# Mutating a helical minibinder against Csm2

The target is the bacterial CRISPR system Cms protein Csm2: MNNPQRDAGRRDSRNNPQQSSFDKQQIKLAPGNLPTDLFCKVAEDAAKDVAQWKEEGQCVGRDASKSTQLRKFYDEICMWNSKVQQEPERFEEVLPFILMLKAKVAYAKGRKHVNGNYFTLLNHCLTEIENNPCQETLNNLKFFMEAFTGFYKVYGPKN

The starting design is a 63-residue minibinder: MKKKLTKKERERKREWQEFLISQAREMIDEAKDDLEETGDPEIRERLRNAIRYLERILKKYLQ

Modelled complex:
């Protein structure tokens, strides 16, 4: 007969999950469908996530990435975006150099120059470029990272 | 590919390609320095793959 024992195999217990975790799927960069709060609330929450911000004490987390390390990635994105804004036909030639940031950020995570939250954030943003590769998506990445960087001055470590 | 570029357009295209070559070479040099600094086999393999990829980009522009 068909009466198999139900065996959960997993213990899904009474975890008390943290009040919130940042969902990187909120970051949409493709033109035409930007979330209304992409450059404000979404960028602010991303900055808190990378800072490992502790809301109860309103203080930065111990494993927060240093601002100087994140600045290097932001500056490179700005440089490539500027070249494409000057001449949009450059986008196809610039795209490989933007995507190389996936390798650079993986190396930086391995050396602990950036934390896992920043690694996952930048990887997601670069995947948004891969899925919708055009100058406008790159420009939206630049503006998102600009907003993120501004909020990181508030929530990140002082160094 | 269009062949009828003005002299100014040819010079600007050459300057742009030289910039891309310079950027790829700089990235390759950085990745090689990183290889000397890490012993992690997985990171080393990722760095080697990045170097191969950048070298293919260079070949595209130096042909």
């Amino acid at each position: 007969m068909n009466n198999p024992q139900r065996d959960a195999g997993r213990r899904d217990s009474r975890n008390n999950p943290q009040q919130s975790s940042f969902d990187k799927q909120q970051i949409k960069l493709a033109p035409g469908n930007l979330p209304t709060d992409l450059f404000c609330k979404v960028a602010e929450d991303a900055a808190k996530d990378v800072a490992q911000w502790k809301e109860e004490g309103q203080c930065v987390g111990r494993d927060a990435s240093k601002s100087t390390q994140l600045r290097k990635f932001y500056d490179e994105i700005c440089m490539w975006n500027s070249k494409v804004q000057q001449e949009p036909e450059r986008f196809e030639e610039v795209l490989p150099f933007i995507l190389m940031l996936k390798a650079k950020v993986a190396y930086a995570k391995g050396r602990k120059h950036v934390n896992g939250n920043y690694f996952t954030l930048l990887n997601h943003c670069l995947t948004e470029i891969e899925n919708n590769p055009c100058q406008e998506t790159l420009n939206n990445l630049k503006f998102f990272m600009e907003a993120f960087t501004g909020f990181y001055k508030v929530y990140g470590p002082k160094n | 590919m269009k062949k009828k570029l003005t002299k100014k357009e040819r010079e600007r295209k050459r300057e742009w390609q030289e910039f891309l070559i310079s950027q790829a070479r700089e990235m390759i040099d950085e990745a090689k320095d990183d290889l000397e600094e890490t012993g992690d086999p997985e990171i080393r393999e990722r760095l080697r793959n990045a170097i191969r990829y950048l070298e293919r980009i260079l070949k595209k522009y130096l042909q």

The site is a largely helical face of Csm2, running from W80 and K83 past the hydrophobic F97 and M100 to Y107, with charged residues such as E87, R90, E93, K104 and R111 around it. The binder lays two helices across this face. Nothing here is a binding measurement: every structure and outcome is a computational prediction. Each round mutates the running best and is compared with it.

## Round 1: A50->N

A50->N, in the binder's second helix, is superior by the score. Alanine only rests against target M100, whereas asparagine keeps that contact and adds a hydrogen bond to the M100 backbone. The short amide plausibly anchors the helix, outweighing the contacts that binder Q23 and A24 lose with target F97 and binder M27 loses with target K104. N50 is carried forward.

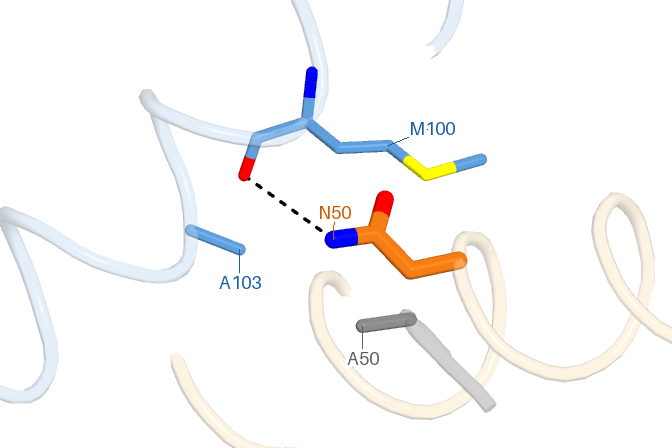
A50->N beside target M100 and A103, with the old side chain gray, the new one orange and target residues blue. These views use one predicted model apiece and draw its polar contacts as dashes; the discussion ignores those that don't recur across predictions.

## Round 2: F19->M/N50->E

This pair is computed to be strongly unfavorable. In the first helix, methionine at 19 still reaches target W80 and K83 but gives up phenylalanine's contact with target M79. Glutamate at 50 stays against target M100 without the backbone hydrogen bond, as expected if that bond needs a donor, which a carboxylate lacks. Either change could be responsible, and neither is kept.

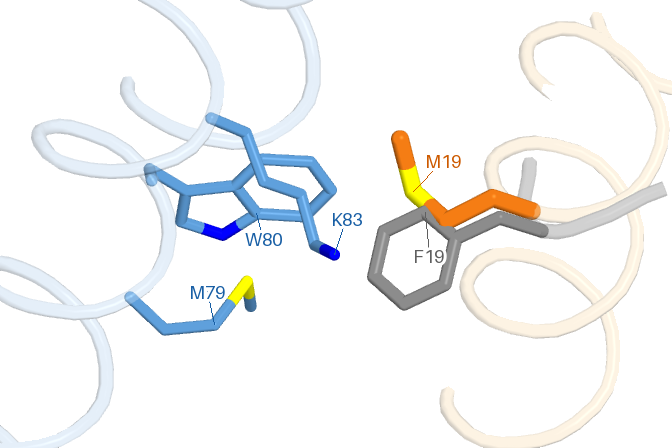
F19->M with target M79, W80 and K83.

## Round 3: E37->G/Y53->Q

Together, these mutations are superior by the score. Glycine at the end of the first helix removes a salt bridge to target R111 and most of the contact with target Y107. In the second helix, glutamine keeps tyrosine's contact with target M100 but leaves target P96, while binder A24 regains target F97.

Smaller side chains may let the helices settle better, though the contacts don't really explain the gain or show which mutation supplies it. Both join N50 in the running best.

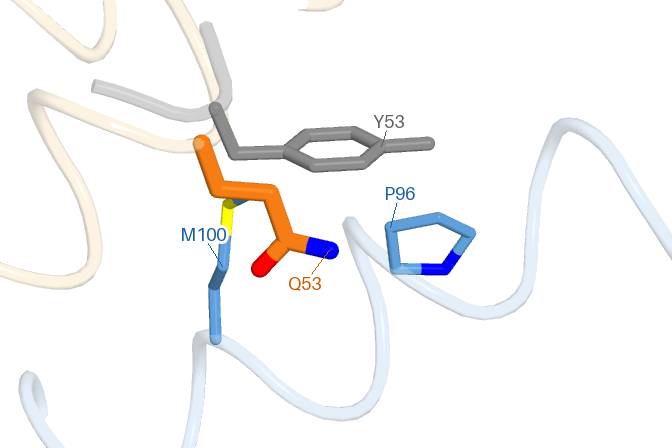
Y53->Q with target P96 and M100.

## Round 4: R46->Q

The score is essentially unchanged by R46->Q. Arginine and glutamine both lie against target A103 from the second helix, which suggests that this contact doesn't depend on a positive charge. The running best keeps R46.

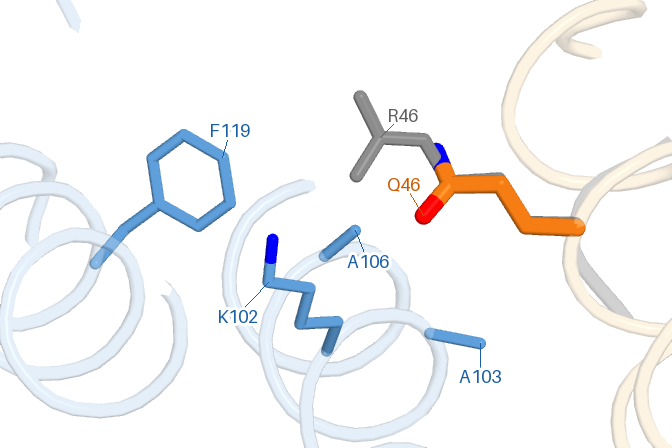
R46->Q among target K102, A103, A106 and F119.

## Round 5: D34->I

D34->I, late in the first helix, is far inferior by the score. Isoleucine touches target Y107 just as aspartate does, but the second helix rearranges: binder N50 loses its backbone hydrogen bond to target M100, binder Q53 and L54 leave that methionine, and binder R46 approaches the like-charged target K102. A branched hydrophobe here seems to disturb how the whole binder sits, so D34 stays.

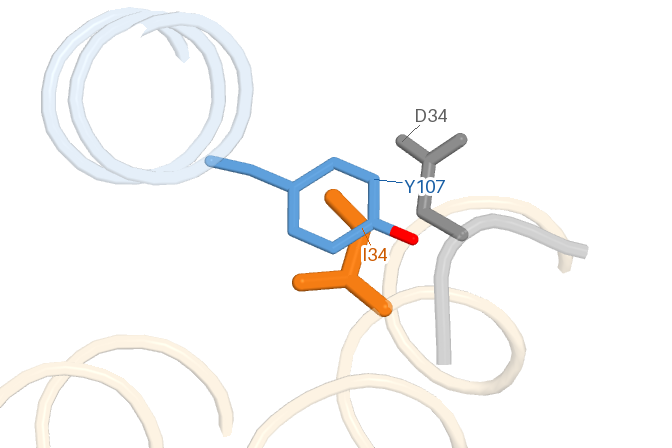
D34->I next to target Y107.

## Round 6: F19->W

F19->W is computed to be about neutral. Tryptophan covers the same target residues as phenylalanine, namely M79, W80 and K83. There appears to be room for the larger ring but no reward for it, and F19 is retained.

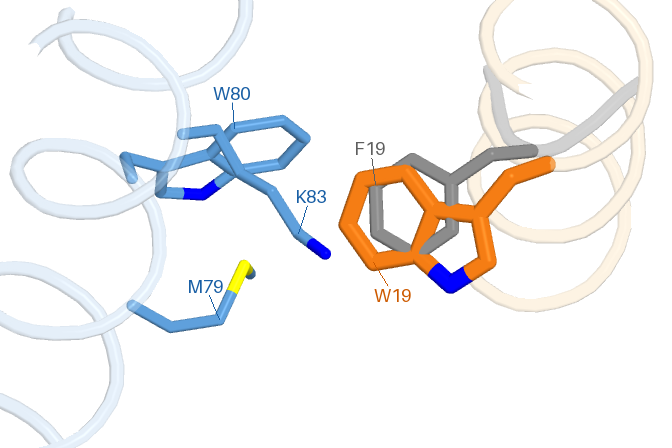
F19->W against target M79, W80 and K83.

## Round 7: A31->F

A31->F is computed to be unfavorable. This first-helix alanine has no consistent contact with the target, while phenylalanine reaches target M100, A103 and K104. Meanwhile, binder N50 loses its hydrogen bond and binder I43 comes away from target A106 and Y107. The ring probably wedges into a space that is already well fitted, and it is not adopted.

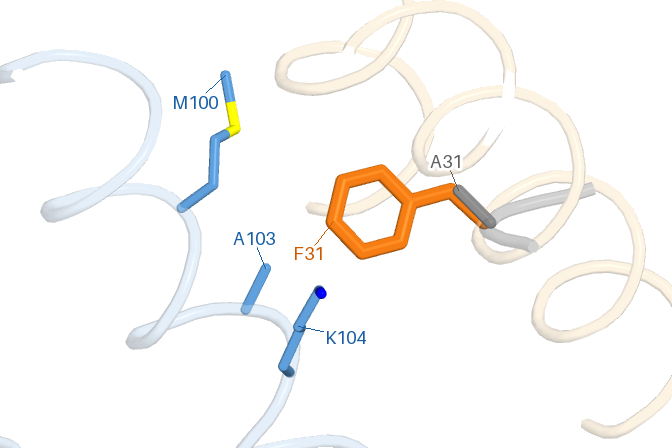
A31->F near target M100, A103 and K104.

## Round 8: K13->E

K13->E leaves the score about where it was. Lysine at this first-helix position makes no lasting target contact. Glutamate forms a salt bridge with target R90 but also sits near the negative target E93, so attraction and repulsion may cancel. K13 remains.

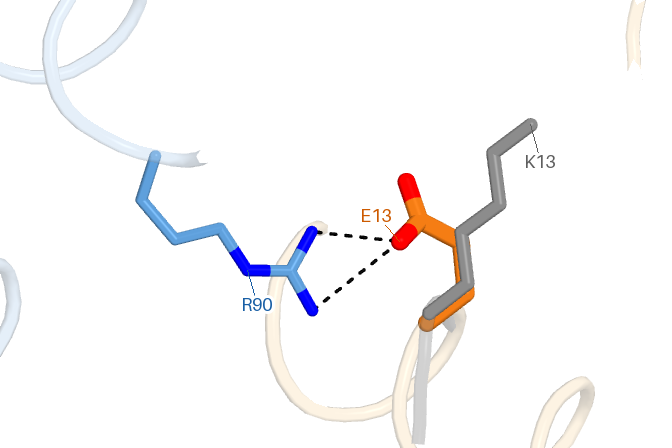
K13->E and target R90.

## Round 9: R46->M

The computed effect of R46->M is negligible. Methionine spreads across target K102, A103 and A106, where arginine touches only A103. As with glutamine, the position seems tolerant, and wider hydrophobic coverage earns nothing. The running best is unchanged.

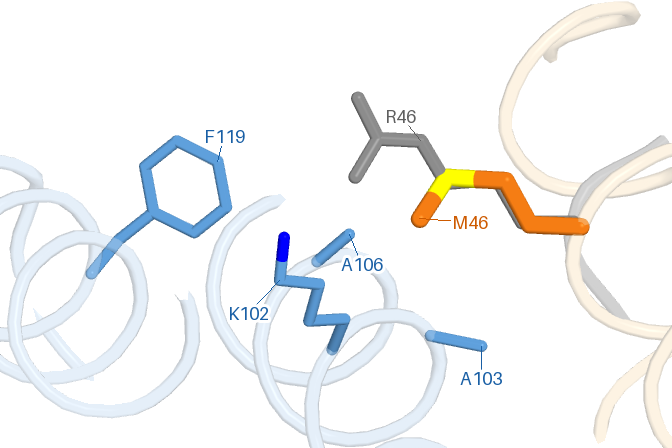
R46->M among target K102, A103, A106 and F119.

## Round 10: A24->F

By the score, A24->F is heavily inferior. The first-helix alanine sits against target F97, and with phenylalanine in its place the model cannot position the binder reliably. That leaves no new contacts to interpret, but a likely explanation is that the space fits a methyl group and cannot take a ring. A24 stays.

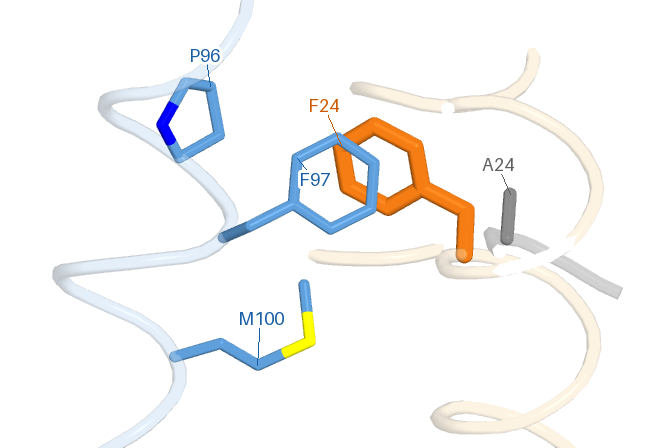
A24->F with target P96, F97 and M100.

## Round 11: R46->I/L54->E

This second-helix pair is computed to be very unfavorable. Isoleucine at 46 meets target Y107 instead of A103. Leucine at 54 touches both target F97 and M100, whereas glutamate keeps only M100. Binder M27 also leaves F97, and the salt bridge from binder E30 to target K104 breaks.

Putting a charge into the hydrophobic center is the likelier culprit, since position 46 tolerates glutamine and methionine, but isoleucine there is not tested alone. Both mutations are dropped.

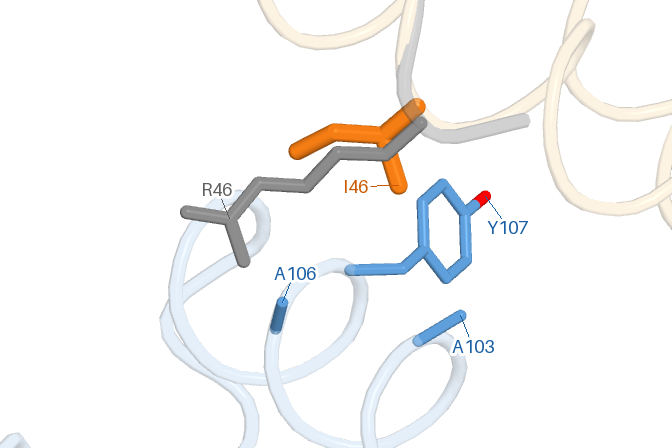
R46->I with target A103, A106 and Y107, the old binder overlaid on the new pose.

## Round 12: R12->E/A31->F

The combination is inferior by the score. In the first helix, glutamate at 12 replaces arginine's salt bridge to target E87 with a like-charge approach, though it also removes the positive charge near target R90. F31 again meets target M100, A103 and K104, and the binder's N50 hydrogen bond again disappears. Because A31->F is unfavorable alone, the cost of the charge reversal is unclear. Neither is carried forward.

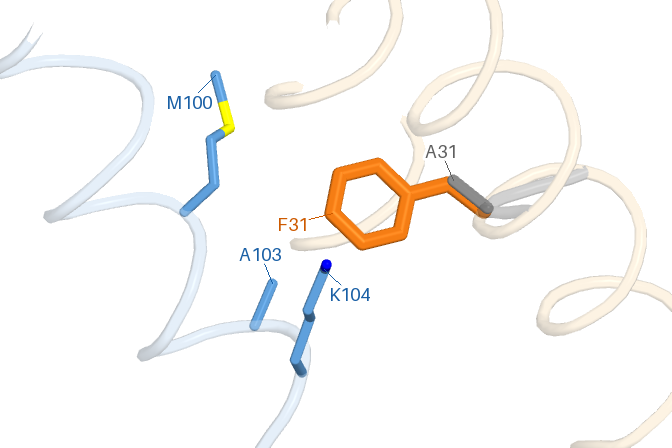
A31->F, as paired with R12->E, near target M100, A103 and K104.

## Round 13: D34->S

D34->S scores level with the running best. Serine keeps aspartate's contact with target Y107, without the rearrangement seen for isoleucine. The negative charge therefore looks dispensable, and what seems to suit the position is a small, polar side chain. D34 is retained.

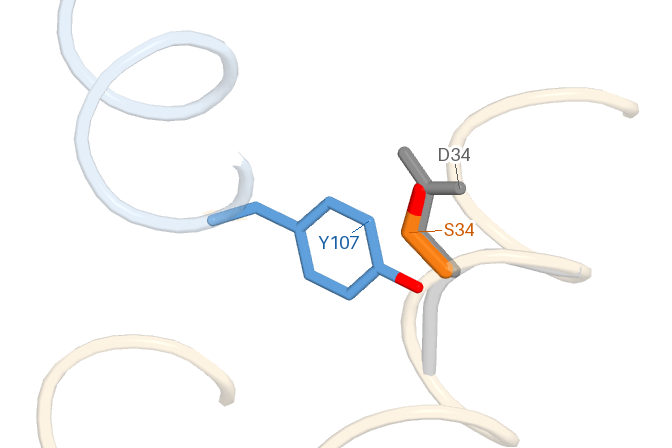
D34->S next to target Y107.

## Round 14: F19->Y

No real change is computed for F19->Y. Tyrosine preserves the contacts with target M79, W80 and K83, and elsewhere binder R46 picks up target A106. Phenylalanine, tryptophan and tyrosine thus look interchangeable on this patch, presumably because each offers a broad, flat face. The running best keeps F19.

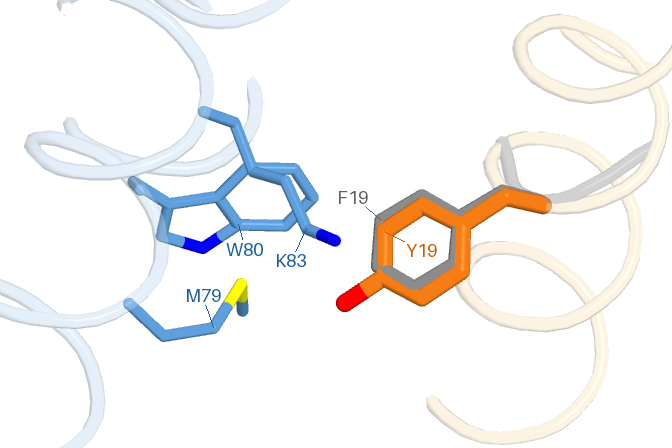
F19->Y against target M79, W80 and K83.

## Round 15: F19->W/D34->I

F19->W/D34->I is markedly inferior by the score. W19 keeps the contacts with target M79, W80 and K83, and I34 still touches target Y107. However, binder N50 loses its hydrogen bond, binder Q53 leaves target M100 and binder I43 leaves target Y107. The single mutants point to isoleucine as the cause, since tryptophan alone is neutral. The pair is discarded.

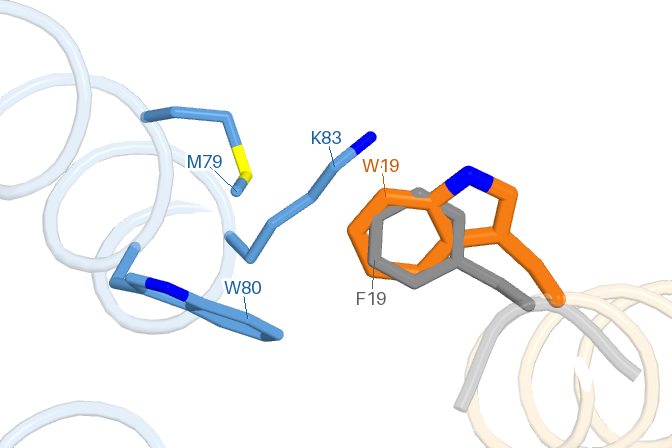
F19->W, as paired with D34->I, against target M79, W80 and K83.

## Round 16: L47->V

L47->V makes little difference to the score. This second-helix leucine only grazes target A103 and Y107, and the shorter valine just brushes A103. There is apparently little interface to lose here, and L47 stays.

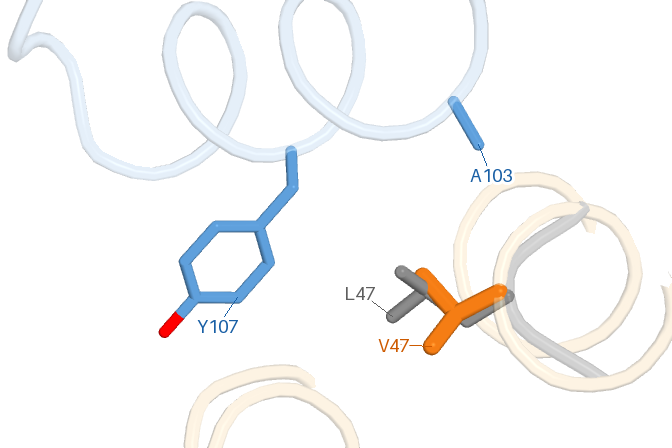
L47->V near target A103 and Y107.

## Round 17: K13->E/A31->F

These two are computed to be unfavorable together. E13 again pairs with target R90 while lying close to target E93. F31 now contacts target M100, K104 and Y107, and binder D34 and T38 lose Y107, with D34 forming a salt bridge to target R111 instead.

K13->E is neutral alone, so the phenylalanine is the probable cause. The displaced contacts differ from those in the earlier A31->F rounds, which suggests general crowding more than the loss of one particular bond. Neither mutation is kept.

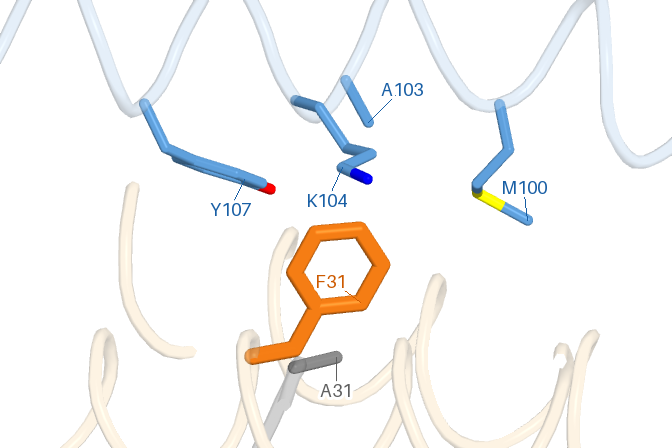
A31->F, as paired with K13->E, near target M100, A103, K104 and Y107.

## Round 18: E30->Q

With E30->Q, the score holds roughly steady. The first-helix glutamate forms a salt bridge with target K104, while glutamine has no persistent target contact. The bridge evidently adds little, perhaps because water competes well for such charges. E30 remains.

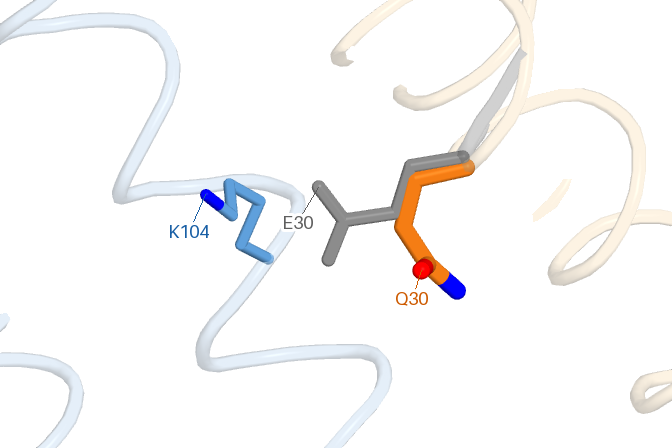
E30->Q and target K104.

## The best design and what Csm2 wants

The best design carries E37->G/A50->N/Y53->Q. It is far superior to the start by the score, and its interface is predicted with confidence.

Its sequence is: MKKKLTKKERERKREWQEFLISQAREMIDEAKDDLEGTGDPEIRERLRNNIRQLERILKKYLQ

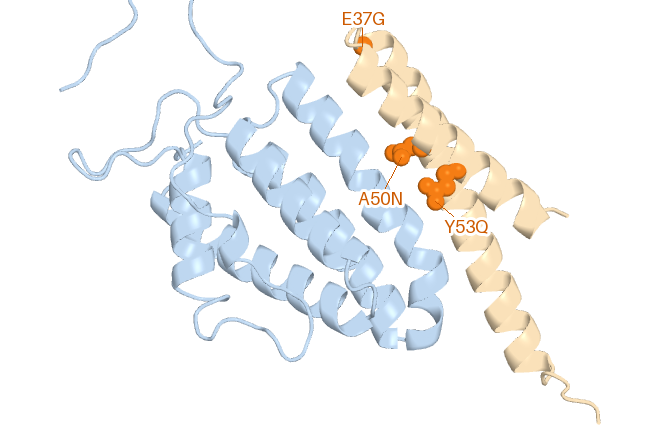
The final complex, with the target pale blue, the binder pale orange and the side chains that differ from the start as orange spheres.

The predictions favor a close hydrophobic fit around target F97 and M100, supplied by binder L20, A24, M27, L54 and I57. Beside it they favor asparagine at binder position 50, hydrogen bonded to the target M100 backbone. This is the only single mutation computed to be favorable. Binder G37 and Q53 are favored as a pair.

Toward one end, the target's M79, W80 and K83 accept any of the aromatics tried at binder position 19. Binder W16 lies against target K83, R90 and V94, and both W16 and binder Y61 hydrogen bond to target E93, although neither is tested by mutation. At the other end, target Y107 meets binder T38, I43 and position 34, where the predictions favor a small polar residue such as aspartate or serine. Binder positions 13, 30, 46 and 47 tolerate the single mutations tried, and adding or removing a salt bridge at 13 or 30 changes little.

The predictions argue against bulky rings at binder positions 24 and 31, isoleucine at 34 and, less certainly, glutamate at 50 or 54. On this surface, extra contacts from a larger side chain are not expected to improve binding if they disturb the fit around target F97, M100 and Y107.